The surface this binder covers takes in strands, loops and short helical stretches of a tail fiber assembly protein from the Brucella/Ochrobactrum group. It offers aromatic and aliphatic side chains, exposed glutamines and a cluster of mixed charges.

Target sequence: MKNFGKMTFSPETVEQDGKKYKVLFLRDENGVDWFDLAQENPHPLYIAVNADGVIFQMERDYQAIQTEGVLVGIDSDFGFTRGPGGTVYGKVWDGAAIVEPEPETTVVIVPSVTLWERMTDDEAEQVRNAMATQPFRTRQIFLTANTFRSDHELWPLLEQMATDLFGVQRAAELLAG

Starting design, a helical minibinder of 63 residues: DFPEFQKLALGRDEQIFLEDNLDQPEIRARMESLLARMPSMTDDEIDAARKAFKEFVREKGAV

Predicted starting complex, target first:
């Protein structure tokens, strides 16, 4: 397994037999040609991965990958198939294996000002008092965040605190997207 | 002119040759036939067909 890094298009002119041709190269961050990298580091399979780690191409022949993305040489298909109707597309490269993506979940994003505006003055005071028992770093993250995201490490604390203070229904209303 | 050169897994020499020679009916017909059949091929069939097409291109480019 080798991560070849991010490849970007480089339009260039190649001269052959006195004629000039426009060729679209694919080069890494150091300007090294993708074809040269793959030839020097042969693998049974190659994948192209987007910025989110999602696989959009898998090929046996490195010359079949001529697109921008993070290119990785791998030793196994991990049971996924390539080609038209293949199962690999949309799967995730985790740095060691091809895995199923996490089930799609709705990430709730609440602007911090919206959270405070939903509270009554009494509720806001109760949250302030409850937060006072948290470590300084936790309080600073809470007070300075522009948004509260359901995938953030602070979210379980906010959910539990609101539930303990106000009950499940009111907590859900306060933390609704 | 043929943005699907990636689907044929062509090296740079084959791409340059095709830029000069796609006006030849035999070459164009073989390329178009392969591209039209690829969606119905298995992985192994695609690999074999790509290899065969590259060999065809190399032979047409040889003196």
């Amino acid at each position: 397994m080798k991560n070849f890094g991010k490849m970007t298009f480089s339009p260039e002119t190649v001269e052959q037999d006195g004629k000039k041709y426009k060729v679209l190269f694919l080069r890494d961050e150091n300007g090294v040609d993708w074809f040269d990298l793959a030839q020097e580091n042969p693998h049974p399979l190659y994948i192209a991965v987007n910025a989110d780690g999602v696989i959009f191409q898998m090929e046996r022949d490195y010359q079949a990958i001529q697109t921008e993305g993070v290119l990785v040489g791998i030793d196994s298909d991990f049971g996924f198939t390539r080609g038209p109707g293949g199962t690999v597309y949309g799967k995730v490269w985790d740095g060691a294996a091809i895995v199923e993506p996490e089930p799609e979940t709705t990430v709730v994003i609440v602007p911090s000002v919206t959270l405070w505006e939903r509270m009554t003055d009494d509720e806001a005071e109760q949250v302030r008092n409850a937060m006072a028992t948290q470590p300084f770093r936790t309080r600073q993250i809470f007070l300075t965040a522009n948004t509260f995201r359901s995938d953030h490490e602070l979210w379980p604390l906010l959910e539990q605190m609101a539930t303990d203070l106000f009950g499940v229904q009111r907590a859900a209303e306060l933390l609704a997207g | 002119d043929f943005p699907e050169f990636q689907k044929l897994a062509l090296g740079r020499d084959e791409q340059i040759f095709l830029e000069d020679n796609l006006d030849q009916p035999e070459i164009r017909a073989r390329m178009e036939s392969l591209l039209a059949r690829m969606p119905s091929m298995t992985d192994d069939e695609i690999d074999a067909a790509r290899k065969a097409f590259k060999e065809f291109v190399r032979e047409k480019g040889a003196v």

Every structure and binding effect described here, however plausible, is a computed prediction and not a measurement. Each trial edits the binder and is compared with the parent, the best design up to that point.

Trial 1 is Q6N+R12Y+D13I+I16V. Binder Gln6 rests on target Gln66, while Arg12 lies across target Phe25 and Phe35 and pairs with Asp33. Binder Asp13 grazes target Gln16, and Ile16 meets target Gln16, Tyr21 and Val23. Computed against the parent, the set is strongly negative for binding. No reliable pose emerges, and the loss cannot be assigned to one edit.

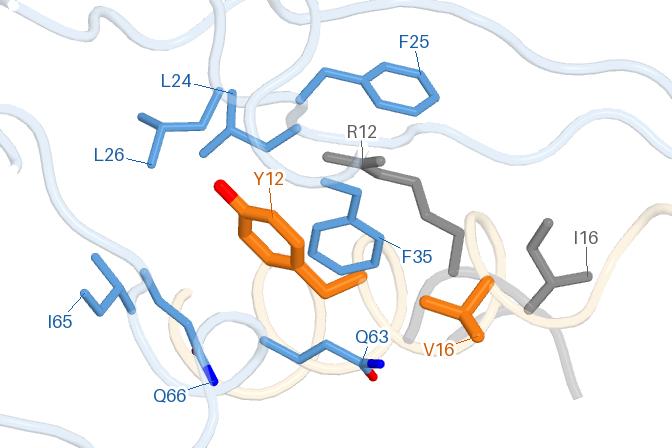
R12Y and I16V near target Phe25, Phe35 and Gln66, with old side chains gray, new ones orange and target residues blue. In every panel, a dashed line is a polar contact in that particular model; the text follows the consensus of the predictions, so the two can differ.

Trial 2, Q15H+R50E, replaces binder Gln15, hydrogen-bonded to target Gln66, and Arg50, paired with target Glu59 but close to Arg82. The computed result is weaker binding, with an uncertain pose. Turning the Glu59 salt bridge into a meeting of two acids may contribute.

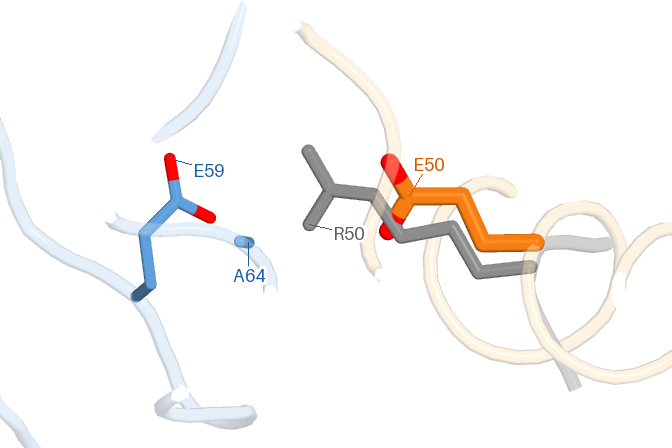
R50E with target Glu59 and Ala64.

Trial 3 is Q6S+G11A+D20Y+R50K. Besides Gln6 and Arg50, it alters binder Gly11, whose backbone bonds to target Gln63, and Asp20, which pairs with target Lys19 and hydrogen-bonds to Tyr21. Under these edits, predicted affinity moves sharply downward. The binder cannot be placed reliably, though tyrosine would certainly lack the charge that complements Lys19.

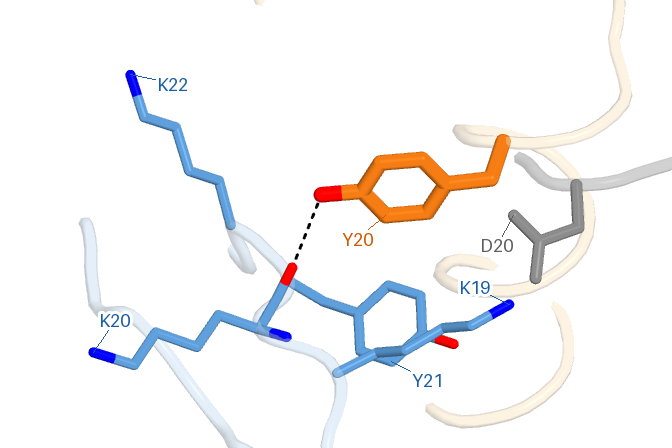
D20Y with target Lys19 and Tyr21.

Trial 4, Q6M+D20H, again changes the binder's neighbours of target Gln66 and of Lys19 and Tyr21. Predicted affinity stands below the parent's, and the pose is unresolved. Like tyrosine, histidine removes the negative charge at position 20, a plausible shared cause.

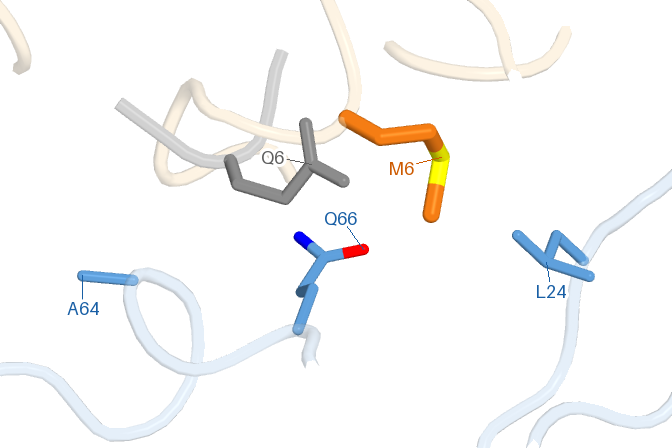
Q6M with target Leu24, Ala64 and Gln66.

Trial 5 is A9G+E19T. Binder Ala9, in a loop, sits against target Gln63 and Ala64, and Glu19 brushes target Tyr21 and Lys22. The pair is a predicted improvement for binding and enters the parent. Gly9 lightly touches target Asp61, Gln63, Ala64 and Gln66, while Thr19 settles against Tyr21. A more pliable loop or the firmer aromatic contact could outweigh a new approach of binder Asp47 to the like-charged target Glu59.

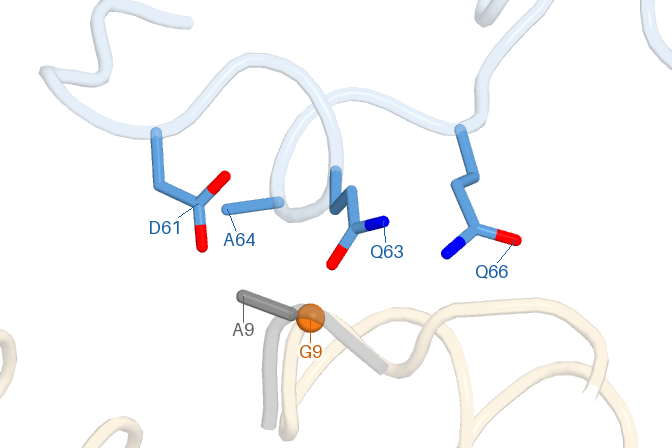
A9G with target Asp61, Gln63, Ala64 and Gln66.

Trial 6 is Q6H+D44E. In the parent, Gln6 lies against target Gln66 and bonds to its backbone, and Asp44 pairs with target Arg60. Predicted affinity is compromised. His6 keeps the backbone bond and adds target Phe9, but Glu44 finds no lasting partner, so the lost salt bridge is the likelier cause.

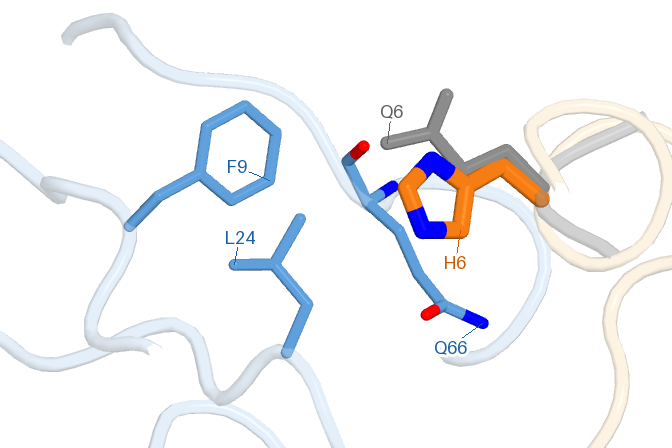
Q6H with target Phe9, Leu24 and Gln66.

Trial 7, G9N+M31L, changes binder Gly9, which skims the target around Gln63 and Ala64, and Met31, which has no regular target contact. Computed against the parent, it is strongly negative for binding and yields no dependable pose. Asparagine may crowd a spot that accepts alanine and glycine, although Leu31 could also disturb the binder's fold.

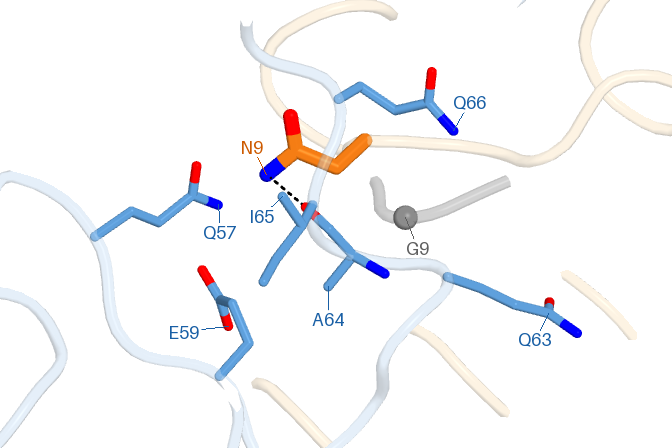
G9N with target Gln63, Ala64 and Gln66.

Trial 8, Q6H+D43A, revisits binder Gln6 beside target Gln66 and replaces Asp43, which leans on target Arg82 and forms a salt bridge with it. The calculation gives tighter binding, and both edits are kept. His6 only grazes target Ala64 and Gln66, and Ala43 still touches Arg82. Binder Asp44 now pairs with Arg82, while Asp47 loses target Arg60. Thinning the binder's acidic cluster may help, since a neighbour supplies the missing salt bridge.

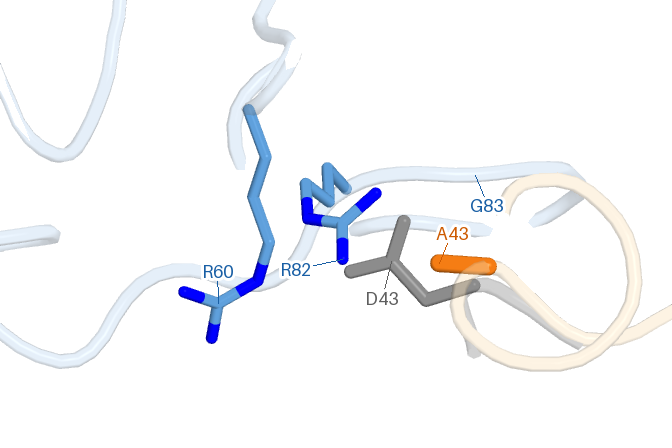
D43A with target Arg60, Arg82 and Gly83.

Trial 9 is P3S+E4D+T19L+N21L. None of these four binder residues, Thr19 included, holds a steady target contact in the current parent's model. Predicted affinity moves upward, and all four are carried forward. Only Leu19 reaches the target, lying against Tyr21, while binder Arg50 gains target Ala64. Leucine suits both a helix and an aromatic neighbour, but its share of the gain is not isolated.

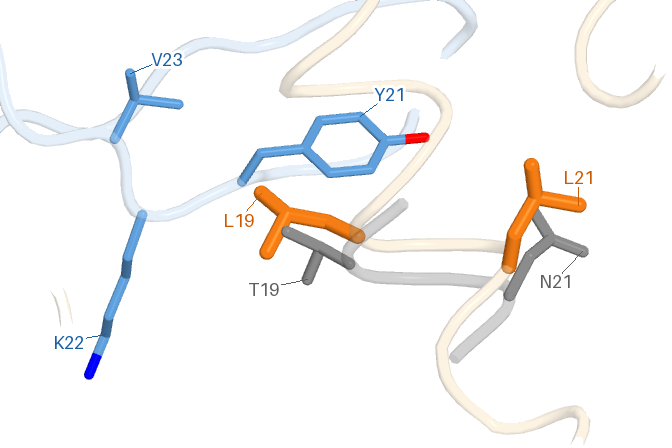
T19L and N21L near target Tyr21, Lys22 and Val23.

Trial 10 is G11S+D47A. Binder Gly11 lightly touches target Phe35 and Gln63, and Asp47 pairs with target Arg82 while sitting near Glu59. Predicted affinity stands far below the parent's, with no trustworthy pose. Any relief of repulsion from Glu59 seems outweighed by losing the salt bridge, adding a side chain to the loop, or both.

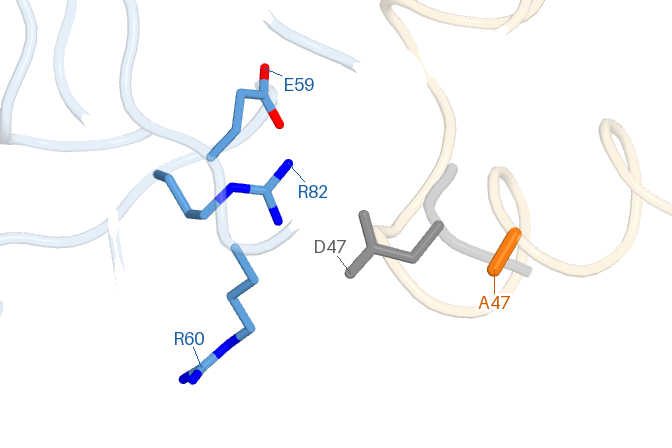
D47A with target Glu59, Arg60 and Arg82.

Trial 11, L19D+M38V, replaces binder Leu19, against target Tyr21, and Met38, at the fringe of target Pro84. This is a predicted setback for binding. Asp19 scarcely reaches Tyr21, and Val38 remains marginal. Binder Phe2 and His6 gain contacts, but Arg12 loses target Val23 and Arg50 loses Glu59. A short, charged side chain probably covers the tyrosine ring poorly.

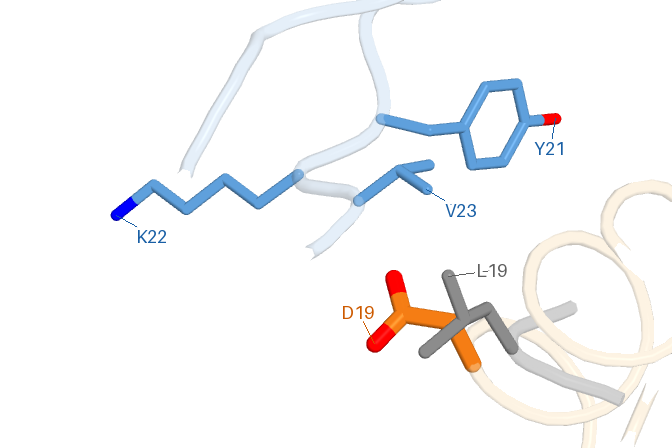
L19D with target Tyr21, Lys22 and Val23.

Trial 12 is R12L+L19F. Binder Arg12 spans target Val23, Phe25 and Phe35 and pairs with Asp33, while Leu19 meets target Tyr21. Predicted affinity is essentially unaltered, and the parent stays. Leu12 keeps Val23 and Phe25, and Phe19 keeps Tyr21. Nonpolar contact may matter more here than the Asp33 salt bridge, though new contacts from binder Phe2 and His6 could be compensating.

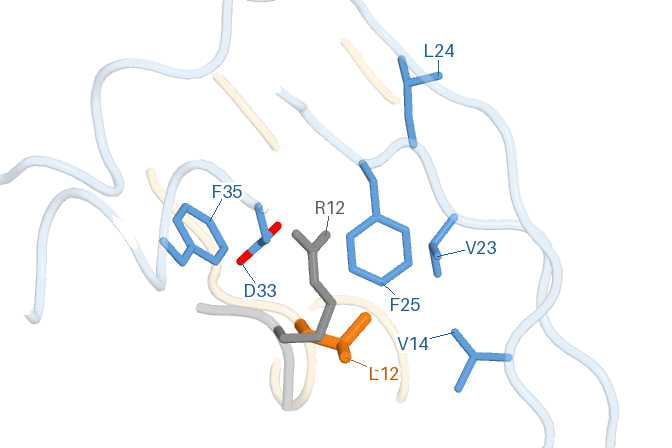
R12L with target Val23, Phe25, Asp33 and Phe35.

Trial 13 is F2M+G11A+A43F+K54R. Binder Phe2 has no steady partner, Gly11 skims target Phe35 and Gln63, Ala43 touches target Arg82, and Lys54 bonds to target Asp61 and Gln63. Computed against the parent, the set is strongly negative for binding. The pose is uncertain, so crowding at position 11 or 43 is only a conjecture.

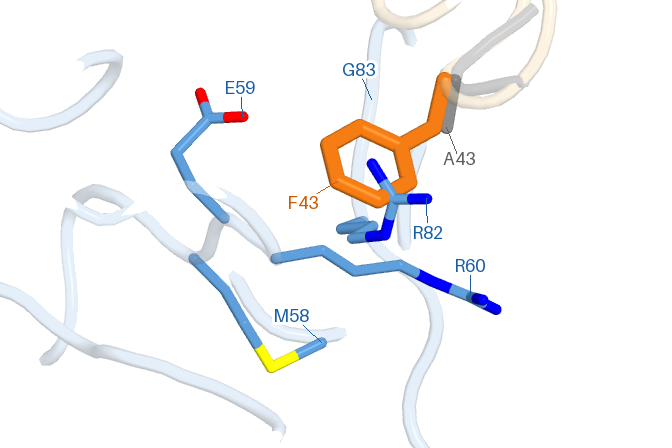
A43F, laid onto the earlier design's pose, with target Arg60, Arg82 and Gly83.

Trial 14, G9T+R50D, alters binder Gly9, near target Gln63 and Ala64, and Arg50, which pairs with target Glu59 and rests on Ala64. Computed binding is much weaker, and no clear placement is found. Two earlier suspects recur together: a larger residue at position 9 and an acid at position 50.

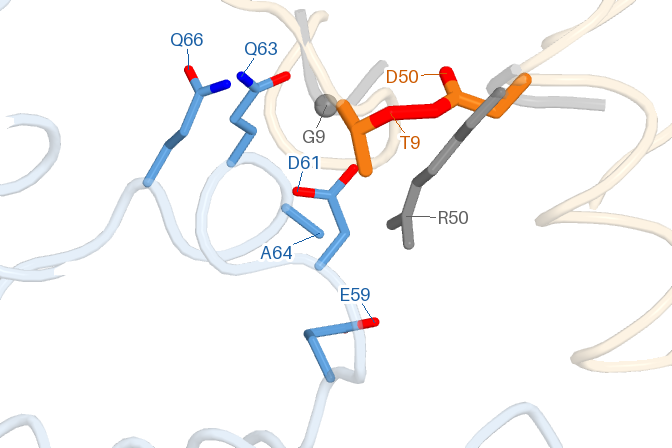
G9T and R50D with target Glu59, Gln63 and Ala64.

Trial 15 is L10H+G11Q+R12A+M38V. It rewrites binder Leu10, whose backbone bonds to target Gln66, the adjacent Gly11, Arg12 on the target's Phe25 patch, and the peripheral Met38. Predicted affinity moves steeply downward, without a credible pose. Alanine would cover less of the patch than arginine or leucine, and the loop again loses Gly11.

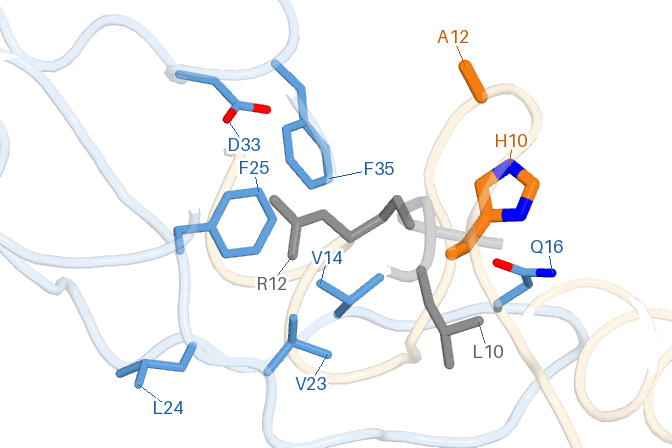
R12A and L10H, laid onto the earlier design's pose, with target Val23, Phe25 and Phe35.

Trial 16, L22P+V57L, changes two binder residues without steady target contacts, one in a loop and one in the last helix. Predicted affinity stands above the parent's, and both are adopted. Neither new residue engages the target. Binder Phe2 gains target Val23 and His6 bonds to Gln66, while Arg12 loses Val23 and Leu19 loosens from Tyr21. These shifts do not clearly explain the gain, which may come from the binder's own fold.

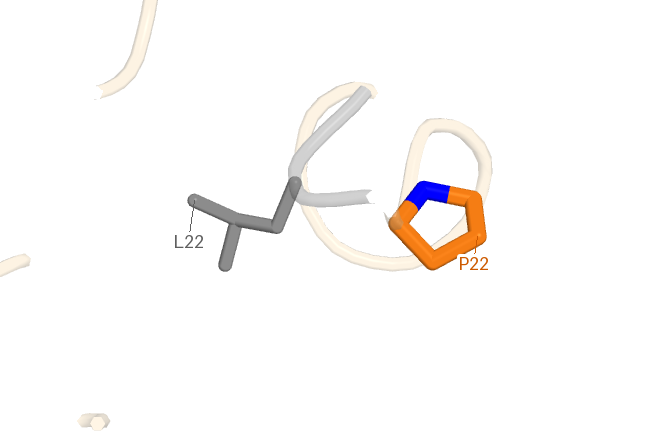
L22P, with no target residue close enough to be drawn.

Trial 17 is I16V+L19P. Binder Ile16 rests on target Tyr21, and Leu19 now just brushes target Tyr21, Lys22 and Val23. The pair is a large predicted setback for binding. Val16 still meets Tyr21, but Pro19 has no steady contact, and binder Asp20 loses both its hydrogen bond and its packing with Tyr21. Proline probably distorts the helix that presents Asp20.

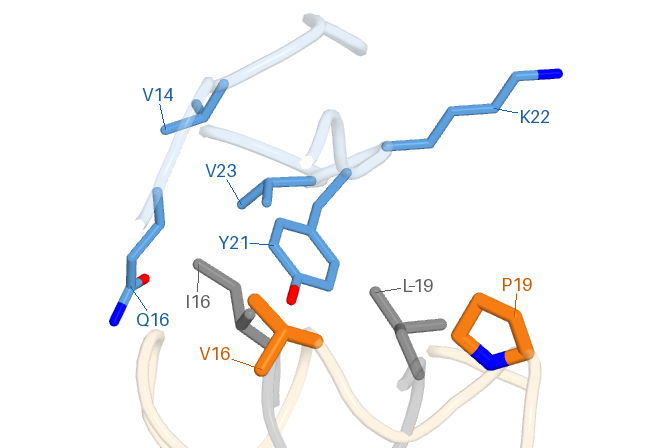
I16V and L19P with target Gln16, Tyr21 and Val23.

Trial 18, L10A+Q15F, replaces two binder residues that hydrogen-bond to target Gln66, Leu10 through its backbone. Predicted affinity is severely compromised. Both bonds disappear, with Ala10 merely grazing target Gln63 and Phe15 lacking a stable partner. Binder Phe2, His6 and Arg50 also lose contacts. Phenylalanine cannot replace the amide's hydrogen bond, and the smaller alanine may let the loop shift.

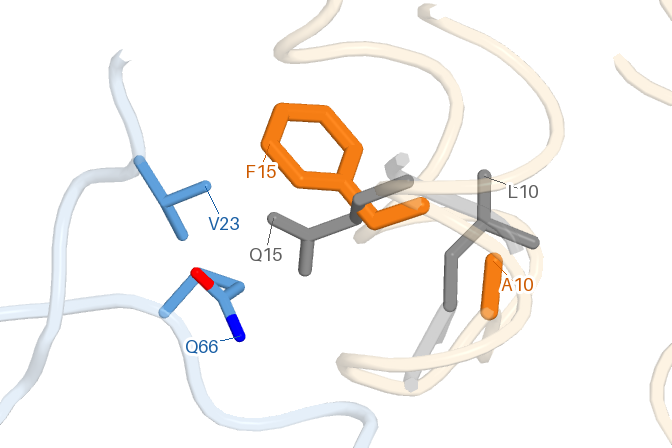
L10A and Q15F with target Val23 and Gln66.

The best design overall comes from trial 16. It carries P3S+E4D+Q6H+A9G+E19L+N21L+L22P+D43A+V57L, has a confidently modelled interface, and is predicted to bind far better than the start.

Final design: DFSDFHKLGLGRDEQIFLLDLPDQPEIRARMESLLARMPSMTADEIDAARKAFKEFLREKGAV

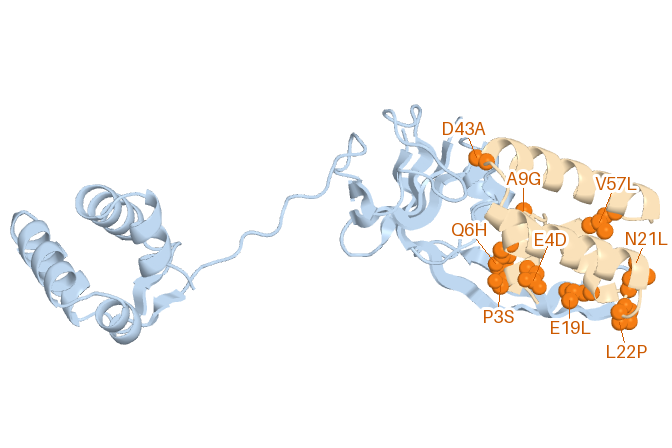
The final complex, with the target pale blue, the binder pale orange and side chains that differ from the start as orange spheres.

The predictions favor a binder that surrounds target Gln66 with hydrogen bonds, here from His6, Gln15 and the Leu10 backbone, with glycines at loop positions 9 and 11. On the target's nonpolar surface, they favor binder Phe2 against Val23 and Leu24, arginine or perhaps leucine at position 12 over Phe25, and Ile16 against Tyr21. Leucine or phenylalanine suits binder position 19, and Asp20 serves both target Lys19 and Tyr21.

Along the binder's last helix, the favored arrangement sets Ala43, Asp44 and Asp47 at target Arg82, Ile46 on Pro84, Arg50 at Glu59, and Lys54 at Asp61 and Gln63. The predictions argue against anything larger than alanine at binder position 9, any side chain at 11, aspartate or proline at 19, an acid at 50, and the loss of Gln15 or Asp20. Because every trial combines edits, these preferences are inferred from patterns and remain untested one residue at a time.